Antibody substitutions against an integron gene cassette protein

The target is an integron gene cassette protein from Pseudomonadota, possibly a single domain of it. The site is a mostly helical surface with adjoining loops.

Target sequence: MPITPDQNQILAFAVYELRLLLAGHLGSNSQGDPSVRTAAHLAYALHNQALAVLEGKSFDPVQAVEAIAGVDKRFGENFLQQLSEAVNRAV

Starting antibody Fv: VH: EVQLVESGGGVVQPGGSLRLSCVASGFTSDDYLTNWVRQAPGKGLEWVAFVNDFADQKYYAESVRGRFTISRDDSKNTVFLQMDSLRPEDTAIYYCAKTYIFPPDEDNPGNGTHWGQGTLVTVSS VL: QSALTQPASVSGSPGQSITISCTGTSSDSRGLKEVSWYRQHPGEAPKAIIFDASKRPSGISNRFSGSKFGNTASLTISGLQAEDEADYYCAAPGAYEGMLFGGGTKVTVL

Predicted starting complex, target first:
């Protein structure tokens, strides 16, 4: 029997599939809801790392952080700062 | 009409360097991946590297990691491939290929992957 | 290591349908949802004919269709014509690879 997937695999699967669903719905429609477009780009920016987890390859946190920074720059967001604050609160 | 034009190929000795350029025109968005793909004489297609045009994510084939560097210049719609420490097995036609990351409806001319004409790199003594 | 396996050649007569398979290994089969197909005539650059497993770029004949089932993607060419004689490549993304190509299939029109 297959092993029950761990937390990282479940979260990676969700990110990967969310990206595919959003891509199939949104396309390059610039007239879509800006928050939905931002979500789609965030999911896309992280999908390589999500796929790496699902393939049993090494997760690359530097690439993941750089991808989030790219989304922040593109859309005027502060996701990377929010991540830092969430991590610090959990300590 | 979308167009990609590669340039910078040539003949170089082993250990030498070349810088390839891929100039894009007619693209209406920056939501693309740009790939370099090479094809050795009489062989199939081999992926070399890509960059995510909006998030600046870069990845390289293991065979070129540490020797090749992909970069881009958004102001000129240009992607570069800096090739250092060239080897005879790097001899190939190098294509750039651009793919939408969020494909629009099927009638959008940017749909699918667009390829340039290729530029020939020959590494020999 | 190639993650995608294609037959080396496929042939058919004018007007027939042919199918080219593209089979993934376990580590790369997830990318088949995004498989793309490229045609390359001798001396020319590749041209996209299918993306996202089954969608056709603008200007590609509806004689070309793509599908996937399980760990195999398929390209079908119906109404085979002389100009379909070319090399065909499938490709799918990997975690750290933009395009993992199959070995290519030479299509011959008899």

Numbering is sequential along each chain. All structures and outcomes here are computed, and none has been confirmed by experiment. Each mutant is made from, and compared with, the best design so far.

What happens when heavy-chain Asp31 changes to Gly and light-chain Lys33 to Asn? The pair is predicted to weaken binding greatly and is discarded. Asp31 forms salt bridges with target Arg37 and Arg74 and a hydrogen bond with His41, while Lys33 pairs with target Glu17. The mutant cannot be placed reliably, and either lost charge could be responsible.

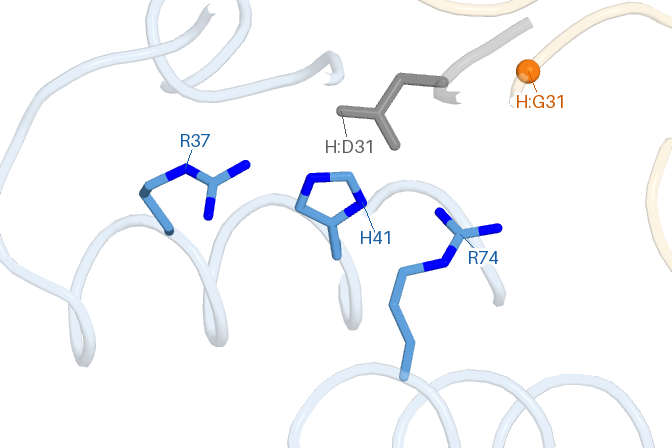
Heavy-chain Asp31 to Gly, with the old side chain gray, the new one orange and target Arg37, His41 and Arg74 blue. The close-ups each come from a single predicted structure, whose polar contacts are dashed; only those that persist from model to model count as bonds in the text.

How does heavy-chain Asp30 to Tyr fare with heavy-chain Ile101 to Thr? This mutant is far inferior by the score and is dropped. It removes the charge that pairs Asp30 with target Arg74 and shrinks the hydrophobic side chain against target Tyr44. Its position on the target is too uncertain to show new contacts.

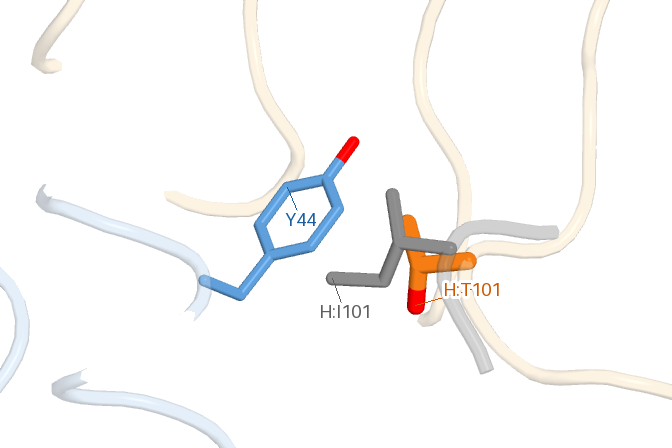
Heavy-chain Ile101 to Thr near target Tyr44, with the mutant laid onto the earlier design's pose.

What follows from heavy-chain Asp31 to Tyr, Phe50 to Lys and Tyr100 to Asn? They are predicted to diminish binding and are not kept. Tyr31 rests against target His41 and Arg74 but cannot form the aspartate's salt bridges, a plausible cost. Position 50 only grazes target Asn48 before and after, and position 100 has no lasting contact in either form.

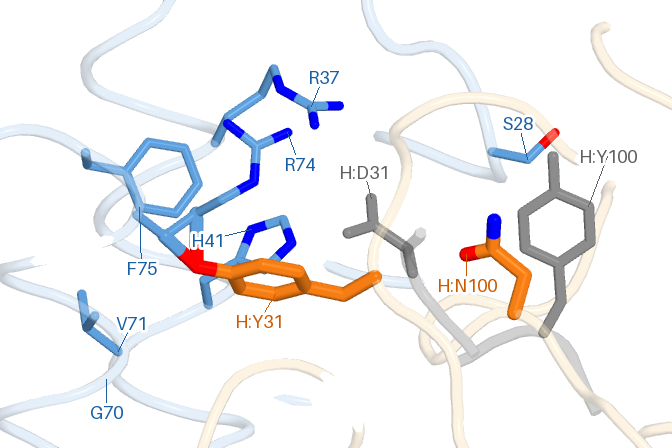
Heavy-chain Asp31 to Tyr and Tyr100 to Asn, with target residues including Ser28, Arg37, His41 and Arg74.

What about heavy-chain Phe102 to Thr with light-chain Ala95 to Val? The mutant is inferior by the score and is set aside. In the third heavy-chain binding loop, Phe102 lies against target Ala23, Ala40 and His41 and makes a backbone hydrogen bond with Ser28; threonine keeps none of this. Val95 retains alanine's contacts and also reaches target Lys57, whose salt bridge with light-chain Glu97 disappears. Either substitution could contribute.

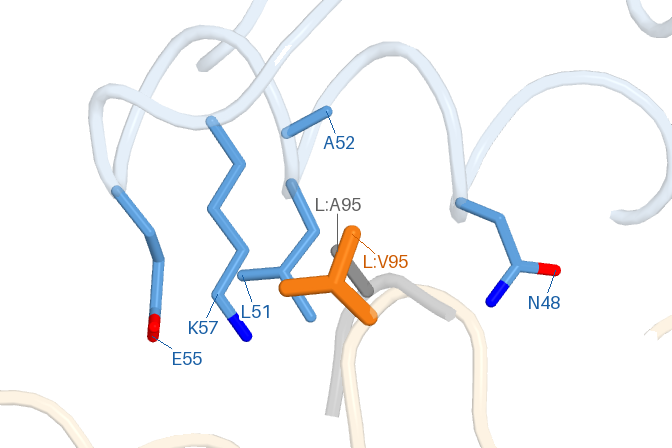
Light-chain Ala95 to Val among target Asn48, Leu51, Ala52, Glu55 and Lys57.

What does light-chain Ala95 to Tyr do alone? It is predicted to weaken binding sharply and is rejected. Ala95, in the third light-chain loop, sits against target Leu51 and Ala52, with its backbone hydrogen-bonded to Asn48. No dependable arrangement emerges for the mutant, suggesting too little room for a ring.

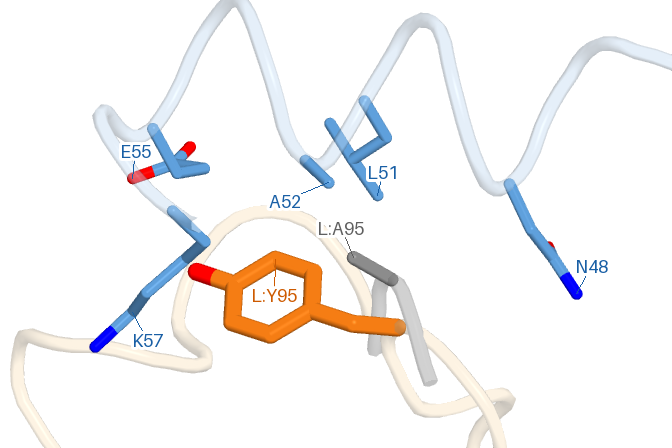
Light-chain Ala95 to Tyr among target Asn48, Leu51, Ala52, Glu55 and Lys57.

How do heavy-chain Asp31 to Gln and Tyr59 to Leu compare? Together they are predicted to diminish binding, so neither stays. Glutamine is polar but lacks the charge that suits the target's arginines. Leucine lacks the ring that meets target Asn48 and Gln63 and the hydroxyl available to Gln49. The modelled placement is uncertain, leaving new contacts unknown.

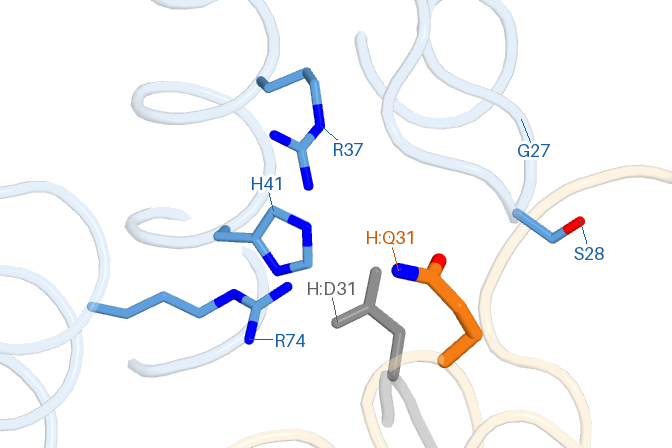
Heavy-chain Asp31 to Gln near target Gly27, Ser28, Arg37, His41 and Arg74.

What comes of heavy-chain Asp30 to Thr and Ile101 to Gly, plus light-chain Lys33 to Phe? The combination is far inferior by the score and is abandoned. It removes charged partners for target Arg74 and Glu17 along with the side chain against Tyr44. The mutant finds no trustworthy fit, and the effects cannot be separated.

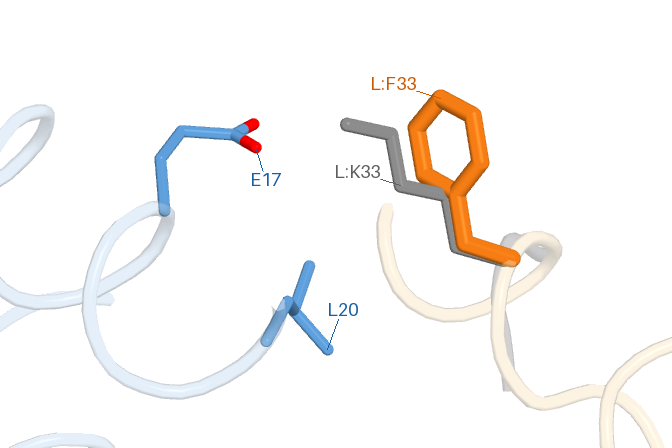
Light-chain Lys33 to Phe near target Glu17 and Leu20, with the mutant laid onto the earlier design's pose.

What happens with light-chain Ala95 to Gly? It is predicted to strengthen binding and becomes the best design so far. Glycine gives up contact with target Leu51 and Ala52, but its backbone keeps the hydrogen bond to Asn48 and adds another to Glu55. Removing the side chain probably lets the loop settle closer, consistent with the poorer showing of the valine and tyrosine mutants.

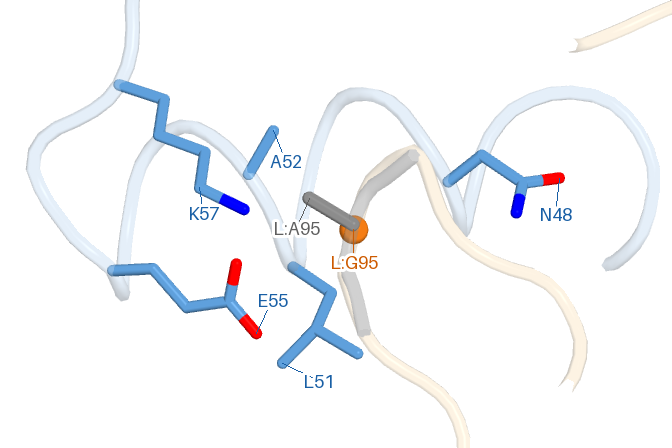
Light-chain Ala95 to Gly among target Asn48, Leu51, Ala52, Glu55 and Lys57.

What is the effect of heavy-chain Asn52 to Gln and Pro103 to Phe, with light-chain Gly31 to Phe? The set is predicted to boost binding and is carried forward. The old residues have little or no target contact. The longer Gln52 reaches target Asn48 with a hydrogen bond. Phe103 covers target Leu20, Ala23 and Gly24, a nonpolar patch suited to a ring, and forms a backbone hydrogen bond with Ala23. Phe31 meets target Leu51. These gains may outweigh the lost salt bridge between light-chain Glu97 and target Lys57, though no single substitution can take the credit.

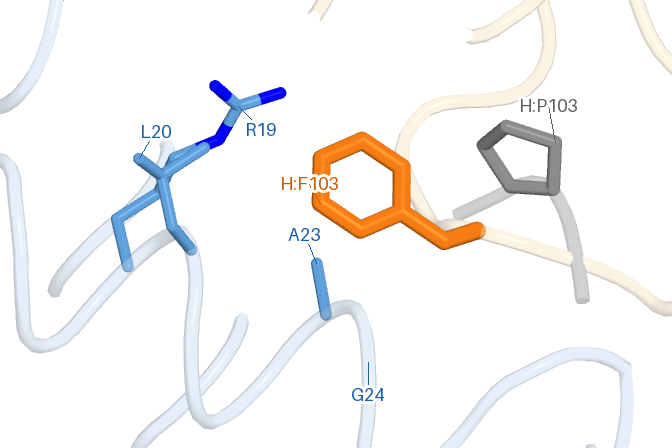
Heavy-chain Pro103 to Phe beside target Arg19, Leu20, Ala23 and Gly24.

How does heavy-chain Ile101 to Thr fare alone? Binding is predicted to weaken greatly, so isoleucine stays. Threonine still touches target Tyr44, but heavy-chain Phe103 loses its backbone bond to target Ala23 and heavy-chain Ala55 leaves target Gly70. The larger, nonpolar isoleucine may both cover the ring better and steady the loop.

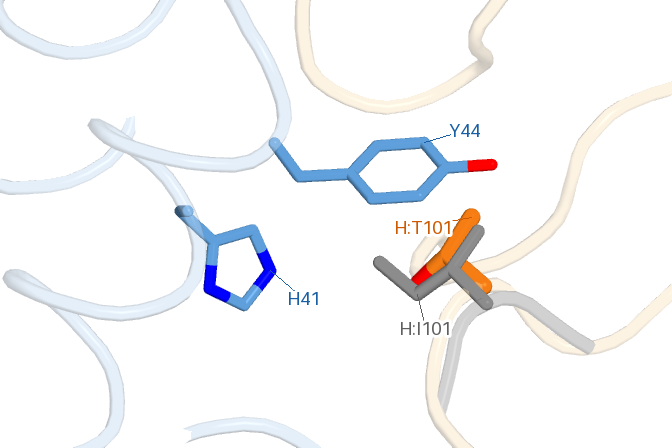
Heavy-chain Ile101 to Thr beside target His41 and Tyr44.

And heavy-chain Ile101 to Asn? This mutant is far inferior by the score and is discarded. Asparagine touches target Tyr44 and even adds a hydrogen bond to it, while heavy-chain Gln57 loses hold of target Glu66. As with threonine, a polar group seems a poor replacement for hydrophobic bulk here.

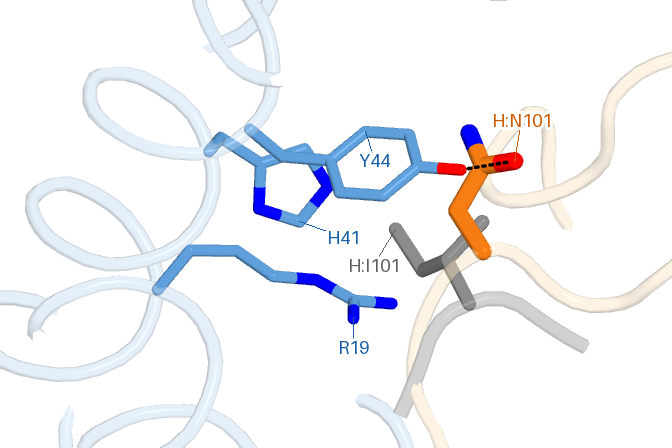
Heavy-chain Ile101 to Asn beside target Arg19, His41 and Tyr44.

What results from heavy-chain Asp31 to Ile, Tyr59 to Trp and Asn111 to Leu? They are predicted to diminish binding severely and are dropped. Ile31 merely brushes target Arg74, giving up the salt bridge to Arg37 and the hydrogen bond to His41. Trp59 keeps target Gln63 but trades Asn48 for Asp60. Position 111 has no stable contact either way. The lost charge is a likely contributor, as every mutant replacing Asp31 has scored lower, though always with other substitutions present.

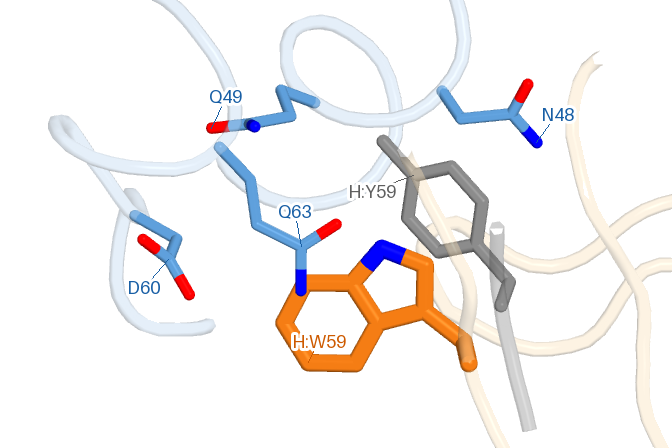
Heavy-chain Tyr59 to Trp near target Asn48, Gln49, Asp60 and Gln63.

What about heavy-chain Tyr59 to Arg with light-chain Gly94 to Ala? The pair is inferior by the score and is not retained. Arginine hydrogen-bonds to target Gln63 but loses tyrosine's contact with Asn48. Gly94 skims target Asn48, Leu51 and Glu55, whereas alanine has no regular contact. Either the missing ring or a disturbed light-chain loop could explain the result.

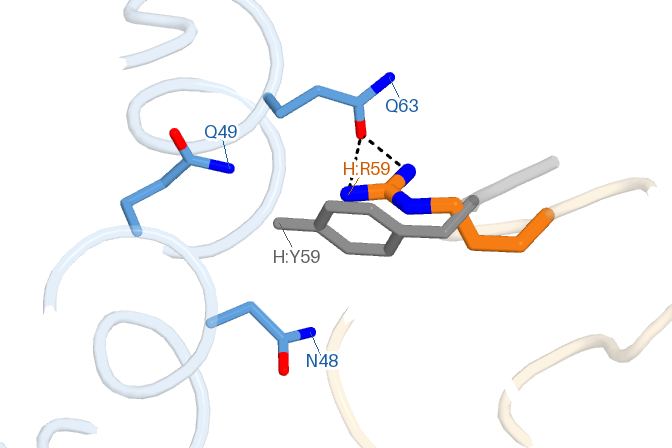
Heavy-chain Tyr59 to Arg near target Asn48, Gln49 and Gln63.

How does heavy-chain Tyr100 to Arg do with heavy-chain Asn111 to Leu? The mutant is predicted to weaken binding and is set aside. Tyr100, which now hydrogen-bonds to the backbone of target Gly27, gives way to an arginine that bonds to and rests against Ser28. Heavy-chain Pro104 loses contact with that serine, and position 111 stays off the interface. This exchange does not clearly explain the decline.

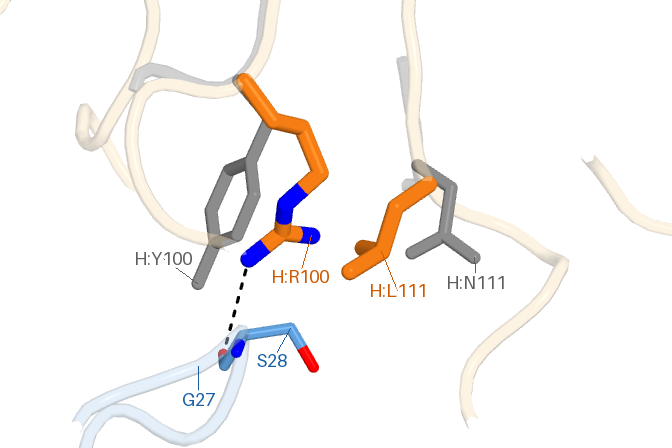
Heavy-chain Tyr100 to Arg and Asn111 to Leu, with target Gly27 and Ser28.

What follows from heavy-chain Leu33 to Asp and Asn111 to Ser? They are predicted to strengthen binding and are adopted. Aspartate keeps leucine's contact with target Tyr44 and adds a hydrogen bond, plausibly accepting it from the hydroxyl. Light-chain Glu34 regains a hydrogen bond to target Tyr16 and light-chain Glu97 its salt bridge to Lys57, while light-chain Phe31 leaves Leu51. Position 111 still has no steady partner, so Asp33 is the likelier cause, although it is not tested alone.

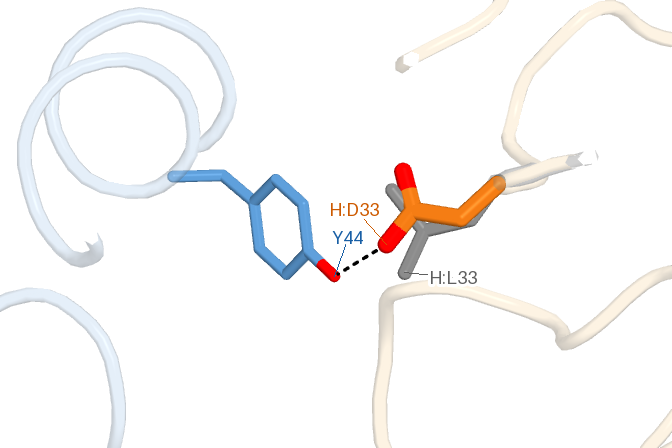
Heavy-chain Leu33 to Asp beside target Tyr44.

This mutant is the best overall, far superior to the start by the score and confidently modelled. It carries heavy-chain Asp33, Gln52, Phe103 and Ser111, with light-chain Phe31 and Gly95.

Final design: VH: EVQLVESGGGVVQPGGSLRLSCVASGFTSDDYDTNWVRQAPGKGLEWVAFVQDFADQKYYAESVRGRFTISRDDSKNTVFLQMDSLRPEDTAIYYCAKTYIFFPDEDNPGSGTHWGQGTLVTVSS VL: QSALTQPASVSGSPGQSITISCTGTSSDSRFLKEVSWYRQHPGEAPKAIIFDASKRPSGISNRFSGSKFGNTASLTISGLQAEDEADYYCAAPGGYEGMLFGGGTKVTVL

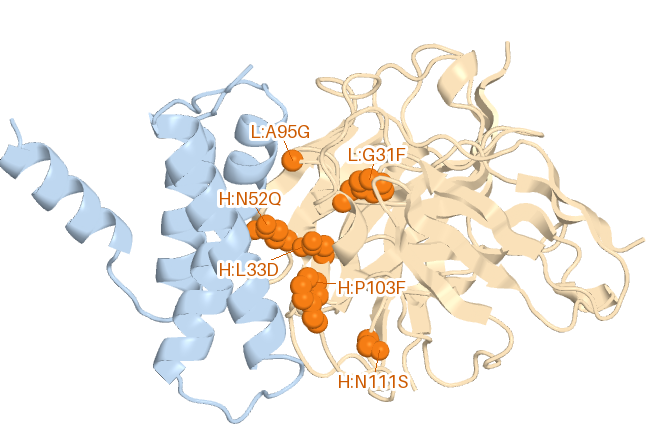
The final complex, with the target pale blue, the antibody pale orange and side chains that differ from the start as orange spheres.

The predictions favor surrounding target Tyr44 with hydrophobic bulk at heavy-chain 101 and a hydrogen-bond acceptor at heavy-chain 33. They favor a bare backbone at light-chain 95, beside target Asn48 and Glu55. On evidence from combined substitutions, they also favor acidic heavy-chain 30 and 31 facing target Arg74 and Arg37, aromatic heavy-chain 102 and 103 around target Ala23, and heavy-chain Gln52 and Tyr59 at target Asn48. The clearest things to avoid are a small polar side chain at heavy-chain 101, even one that gains a hydrogen bond, and bulk at light-chain 95, followed by neutralizing the heavy-chain aspartates that face the target's arginines.